# Side-chain swaps in a minibinder against a Paenibacillus methyltransferase

The target is a methyltransferase family protein from Paenibacillus taihuensis.

Target sequence: MKAMYRNIHRVLKTGGYSVMFDVHPFMRPFSGEAGTLEVVKPYDKTGPIGDVPRYRWRVQDFVNAIVSSGLSLARLEEMYAVDGTFWVDESDDDVKQPSQAELDSYCDWKSNPLAALPQWLAVRSVK

Starting binder: SLKEAYEEFLKVYGDTKRSREMVRRAREFIKDVLPEDANLEFIEDDDDDYIIFISEDIDFIFQFSR

The predicted pose of the binder on its target:
Amino acid sequence: MKAMYRNIHRVLKTGGYSVMFDVHPFMRPFSGEAGTLEVVKPYDKTGPIGDVPRYRWRVQDFVNAIVSSGLSLARLEEMYAVDGTFWVDESDDDVKQPSQAELDSYCDWKSNPLAALPQWLAVRSVK
Amino acid sequence: SLKEAYEEFLKVYGDTKRSREMVRRAREFIKDVLPEDANLEFIEDDDDDYIIFISEDIDFIFQFSR
């Protein structure tokens, strides 16, 4: 994370913008299955994960990497799902697709606690 | 262009209601700093966590989660 923002700062023009759009870090500890907040990984287990490896950064990791690179944080937005398809993998043919009634219930946080949490993080930085 | 960047995102994630909502949110987030016809170059060799687009003057760098 820090190396990425150092590289961005190095190449970006003065007054230029860096924009990042990612899965919100609050989603990483959970299985992502609608209807549950089953914790499957600690929030602070950022990586390396697996053989590639992959990283699951926290909100603080983005902010601190930006600031330590010399960039200024211009805007941060946390975005919620607008409908139940957010929790459905439409590309997986082996998974039965939910009914419309199930999709509607995914938006009710009392039925799907994941709906109470932001799903996306957007960050704009300026040099 | 920014339209080409969004089309590439949809190819990677599939063209779904979720992916299109992501594009809509991203367009709203950046509309006051970058026009839709901005000339962006796709960085093809990035297989990490992000799809990366850079303007010719390097006054804008845009990253989408993979």

All structures and outcomes here come from computed models of the complex, not from measurements.

## 1. D49E

Swapping the binder's loop residue D49 for glutamate makes no real difference in silico. The aspartate forms a salt bridge with target R54, while the longer glutamate only grazes that arginine. The bridge therefore seems to matter little, and the starting design remains the current lead.

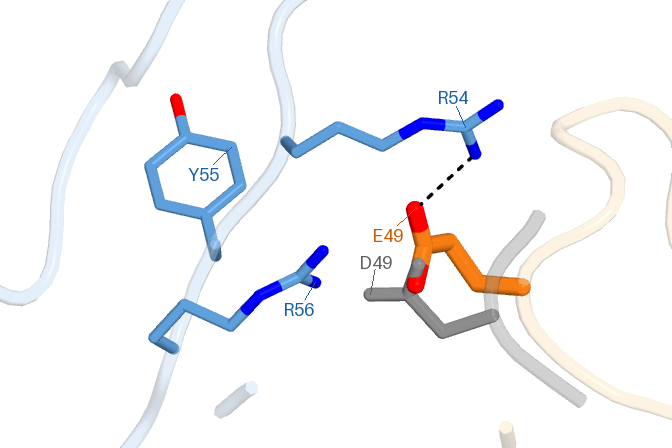
D49E beside target R54, Y55 and R56, with the old side chain gray, the new one orange and target residues blue. Throughout, dashed lines are the polar contacts of just the one model drawn; a bond that most other predictions lack is treated as absent in the text.

## 2. D59I

With D59I, in the loop before binder strand 3, the candidate is expected to be a weaker binder. D59 lies against target K13 and pairs its backbone with target Y17. Isoleucine instead meets target I8 and L12 and pairs with Y17 and V19, the role binder I61 normally plays. Binder I58 also loses its hold on target V11 and K13. This suggests that the strand slips out of register to bury the new hydrophobic side chain.

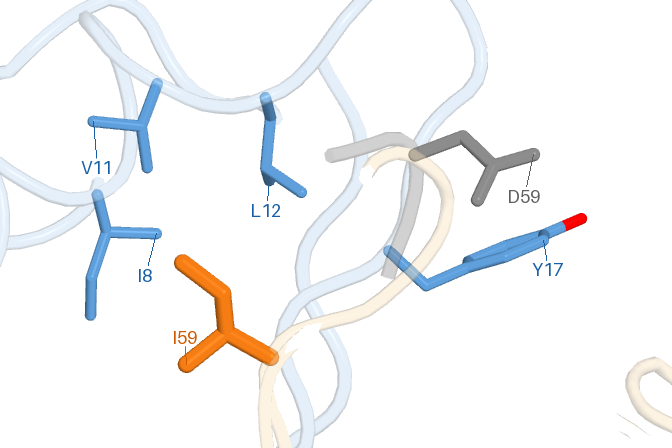
D59I with target I8, V11, L12 and Y17, the old binder overlaid on the new pose.

## 3. I61W

I61W, in strand 3, performs about as well as the current lead in silico. Isoleucine rests on target I8 and L12, whereas tryptophan reaches I8, V11 and S18. Both keep the backbone hydrogen bonds to target Y17 and V19. There is apparently room for a larger hydrophobe but no benefit, so I61 stays.

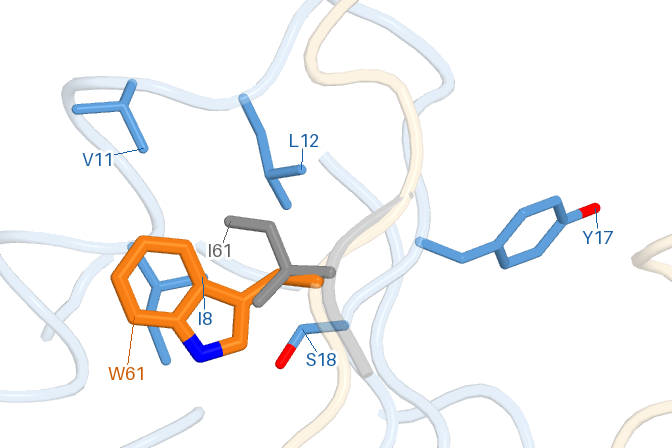
I61W among target I8, V11, L12, Y17 and S18.

## 4. F60H

The F60H candidate underperforms in silico. This strand 3 phenylalanine covers target Y17 and V19, and histidine keeps only Y17. A smaller, more polar ring is probably a poorer cover for the nonpolar face of the target's strand.

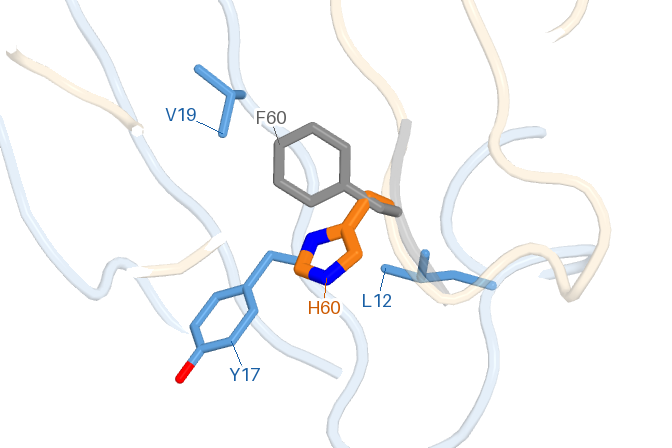
F60H near target L12, Y17 and V19.

## 5. M22A, R25K, D46E and F62L

Together, M22A and R25K in helix 2, D46E in a loop and F62L in strand 3 give what is expected to be a stronger binder. A22 still contacts target F21 and W120. K25 keeps the arginine's contact with target M79 and its hydrogen bond to the Y80 backbone, and adds F21 and W120. L62 sits on target V19 as the phenylalanine did, and position 46 has no lasting target contact either way.

Nearby, binder R18 gains target W120, and binder E21 gains A81 and a hydrogen bond to the V82 backbone, although binder Y50 loses target D22. Smaller side chains may let the helix settle more snugly, but no single swap can be credited. All four enter the current lead.

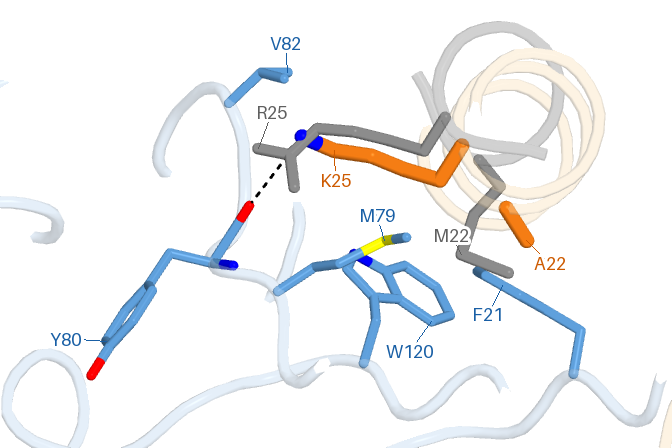
R25K and M22A with target F21, M79, Y80, V82 and W120.

## 6. F64L

Putting leucine in place of F64 in strand 3 leaves predicted binding essentially unchanged. Either side chain contacts target F21. The hydrogen bond to target D22 passes from binder S65 to binder Y50, and binder D32 loses its salt bridge with target R124. With no net gain, the current lead keeps F64.

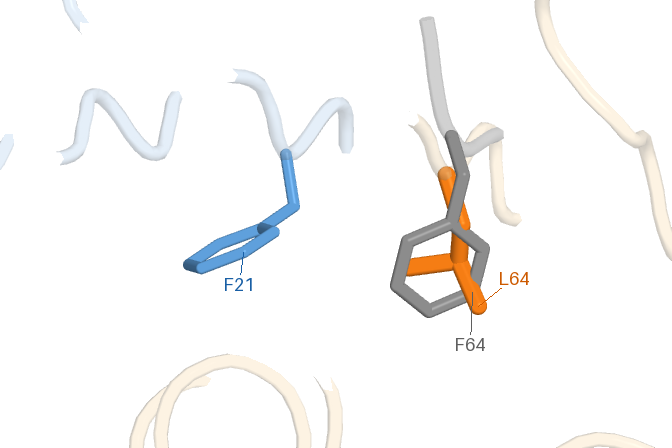
F64L next to target F21.

## 7. F60R

F60R underperforms by a wide margin in silico. The complex cannot be modelled with confidence, so there are no new contacts to read. Arginine would put a flexible, charged side chain where phenylalanine covers target Y17 and V19. Along with the histidine result, this suggests that the position needs a hydrophobic residue.

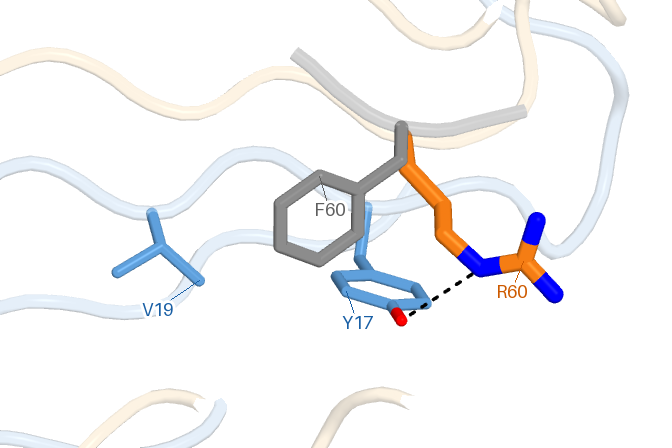
F60R with target Y17 and V19.

## 8. K17R, A22G, I30L and Y50F

This candidate combines K17R, A22G and I30L in helix 2 with Y50F in strand 2, and is expected to be a much weaker binder. No reliable pose emerges. In the current lead, K17 meets target T85 and E90, A22 meets F21 and W120, I30 meets V19, and Y50 meets M4 and M20. Glycine tends to destabilize helices, which makes A22G a plausible suspect, but the four effects cannot be separated.

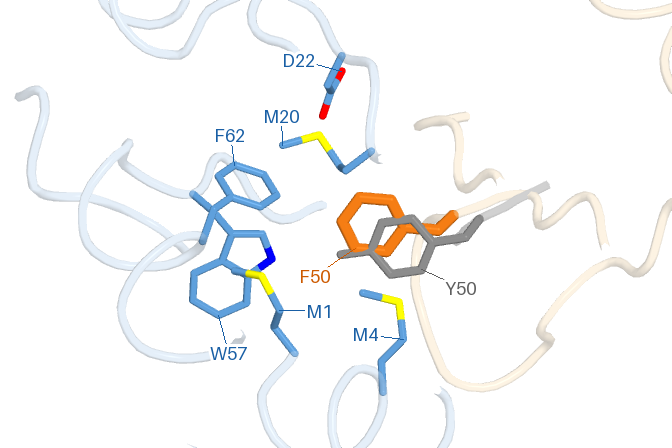
Y50F with target M1, M4, M20, D22, W57 and F62.

## 9. D49E

On the current lead, D49E outperforms in silico. In this background the aspartate has only a marginal contact with target R54, so there is no salt bridge to give up. Glutamate reaches target Y55, and neighboring binder D48 gains a backbone hydrogen bond with R54. The extra length may seat the loop better, which could explain why a swap that was neutral in candidate 1 helps here. E49 is carried forward.

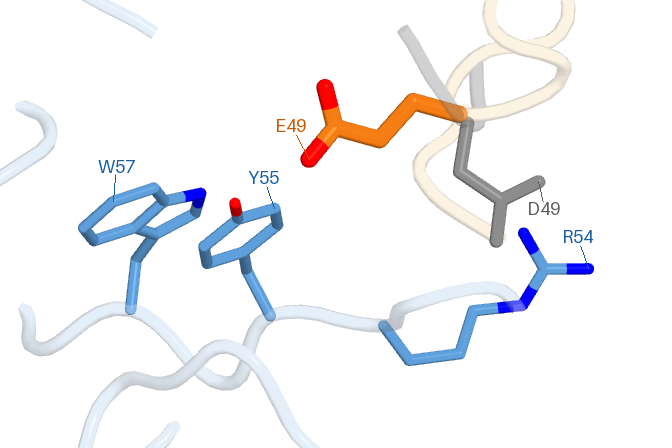
D49E near target R54, Y55 and W57.

## 10. F64L

With E49 in place, F64L is expected to be a far weaker binder. Leucine still contacts target F21. Binder S65 loses its hydrogen bond to target D22, but binder R18, E49 and Y50 gain hydrogen bonds to target F86, Y55 and D22, respectively. These contacts do not explain so large a drop, particularly after the neutral result in candidate 6. F64 stays.

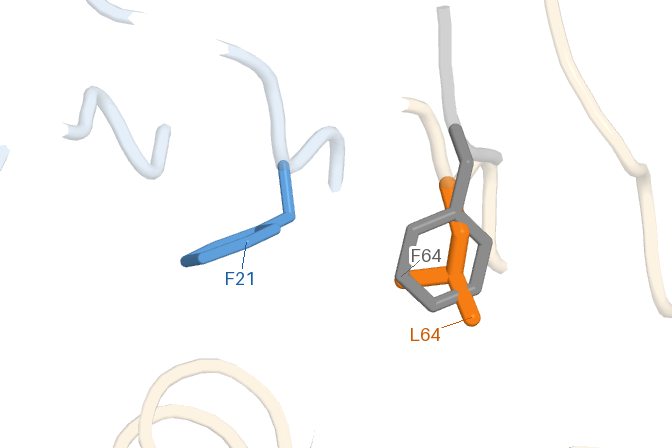
F64L alongside target F21.

## 11. D48N

Changing loop residue D48 to asparagine yields a candidate that outperforms the current lead in silico. Both residues make the same backbone hydrogen bond with target R54, so the contacts offer no explanation. One possibility is that removing a charge eases repulsion within this very acidic binder loop. N48 joins the current lead.

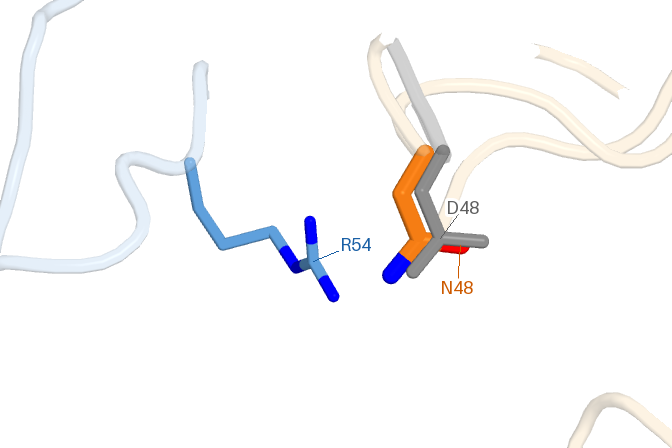
D48N beside target R54.

## 12. Q63L

A stronger binder is expected from Q63L, in strand 3. Glutamine lies against target M4 and M20 and hydrogen-bonds to Y5. Leucine gives up that bond, keeps both methionines and adds target I8, while the backbone pairing with V19 and F21 holds. Binder Y50 also regains target M20. In such nonpolar surroundings, better hydrophobic packing seems to be worth more than the lost bond. This becomes the current lead.

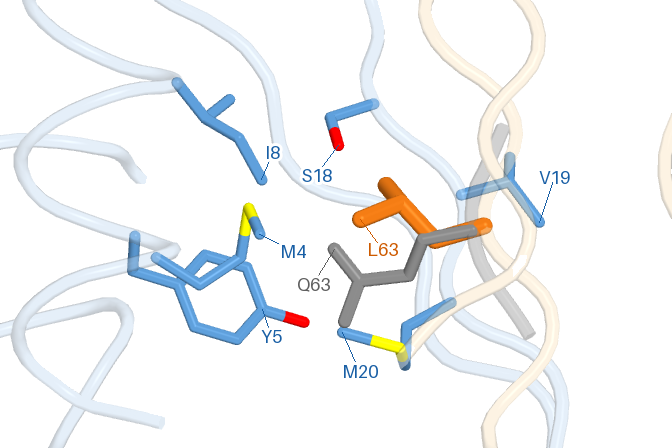
Q63L among target M4, Y5, I8, S18, V19 and M20.

## 13. E21R, F29Y, D57E and S65Q

The combination of E21R and F29Y in helix 2, D57E in a loop and S65Q in strand 3 underperforms heavily in silico, and its placement on the target is too uncertain to interpret.

In the current lead, F29 nestles among target V19, R75, E77, M79, A122, V123 and R124, where an added hydroxyl might not fit. E21 hydrogen-bonds to target V82 and W120, S65 pairs with the target F21 backbone and touches D22, and D57 only brushes target K13. The loss cannot be pinned on any one swap.

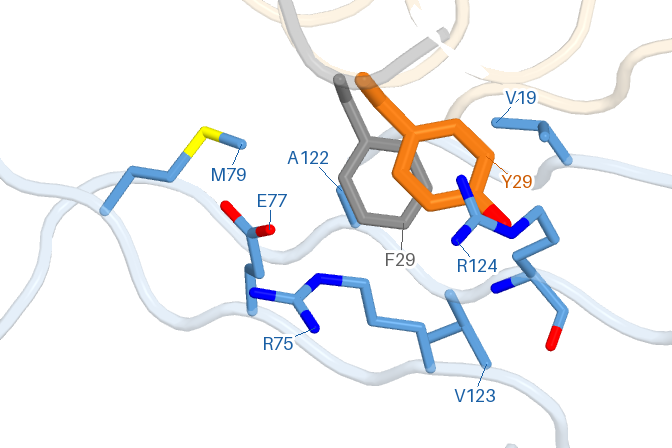
F29Y with target V19, R75, E77, M79, A122, V123 and R124, the variant overlaid on the earlier design's pose.

## 14. E21F

E21F alone is expected to make a much weaker binder. The helix 2 glutamate hydrogen-bonds to target W120 and the V82 backbone, despite sitting near the like-charged D83. Phenylalanine touches target Y80, A81, V82 and F86 but makes neither bond. Binder R18 and K25 also lose target W120, and K25 loses its bond to the Y80 backbone. The bulky ring probably disturbs a polar network that positions the helix.

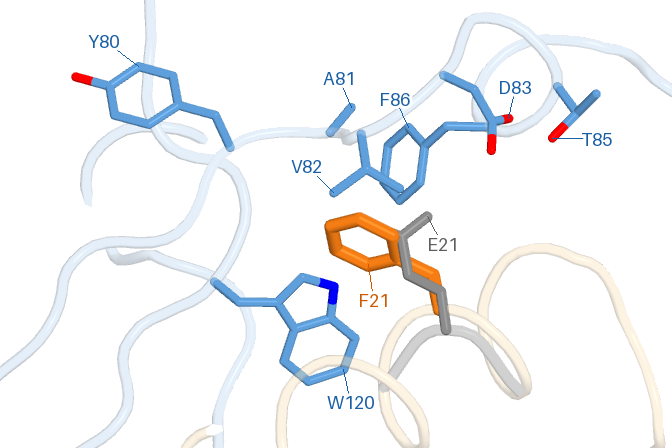
E21F with target Y80, A81, V82, D83, T85, F86 and W120.

## 15. F64L

Applied to the lead carrying N48 and L63, F64L underperforms sharply in silico. Leucine now hardly reaches target F21. Binder N48 and R66 lose their backbone hydrogen bonds with target R54 and R56, while binder E49 and Y50 gain bonds to target W57 and D22. Phenylalanine may steady this end of the strand, though candidate 6 shows that any such benefit depends on the background.

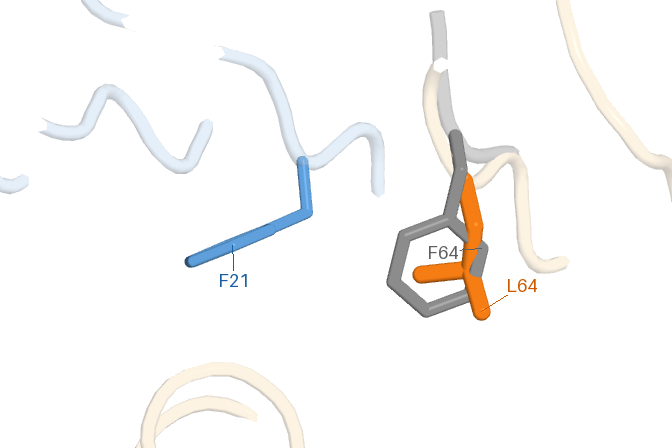
F64L and target F21.

## 16. R18E, K25R, I58P and D59R

Pairing R18E and K25R in helix 2 with I58P and D59R in the loop before strand 3 is expected to give a far weaker binder. E18 loses target F86, and R25 loses W120 and the bond to the Y80 backbone. P58, which has no backbone NH to donate, loses both the contact with target V11 and the hydrogen bond with K13. R59 reaches target V11 and L12, but drops the pairing with Y17 and brings a positive charge close to K13. Any of these could contribute, and none is kept.

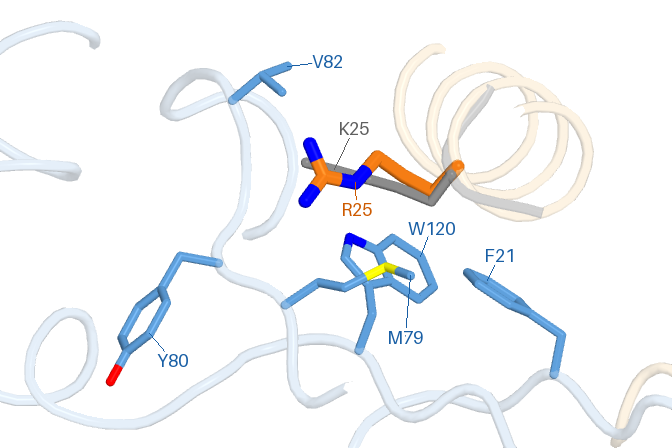
K25R with target F21, M79, Y80, V82 and W120.

## What the target wants from a binder

The best design is candidate 12, carrying M22A, R25K, D46E, D48N, D49E, F62L and Q63L. It has a confidently modelled interface and is expected to be a much stronger binder than the starting design.

Final binder: SLKEAYEEFLKVYGDTKRSREAVRKAREFIKDVLPEDANLEFIEDEDNEYIIFISEDIDFILLFSR

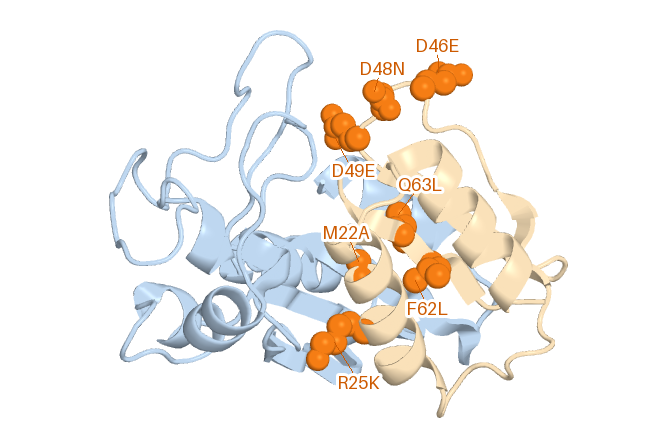
The final complex, with the target pale blue, the binder pale orange and side chains that differ from the start as orange spheres.

The predictions favor a binder strand that pairs with the backbone of target Y17, V19 and F21 and presents hydrophobic side chains on both faces. Binder F60 covers target Y17 and V19, and F64 is the safer choice against target F21. On the other face, isoleucine or tryptophan suits position 61, and leucine at 63 suits target M4, I8 and M20. Binder I58 and D59 hold the approach to this strand at target V11 and K13.

On helix 2, the models favor keeping E21 as a hydrogen-bonding partner for target V82 and W120. A22 and K25 fit beside it, though their advantage appears only as part of a group. Binder F29 is extensively packed between target V19, M79 and R124, but is never changed alone. In the loop facing target R54 and Y55, neutral N48 is preferred, as is the longer E49 once candidate 5's swaps are present.

The predictions argue against polar or charged residues at binder position 60, a bulky aromatic at 21, isoleucine at 59, and leucine at 64 in the later backgrounds.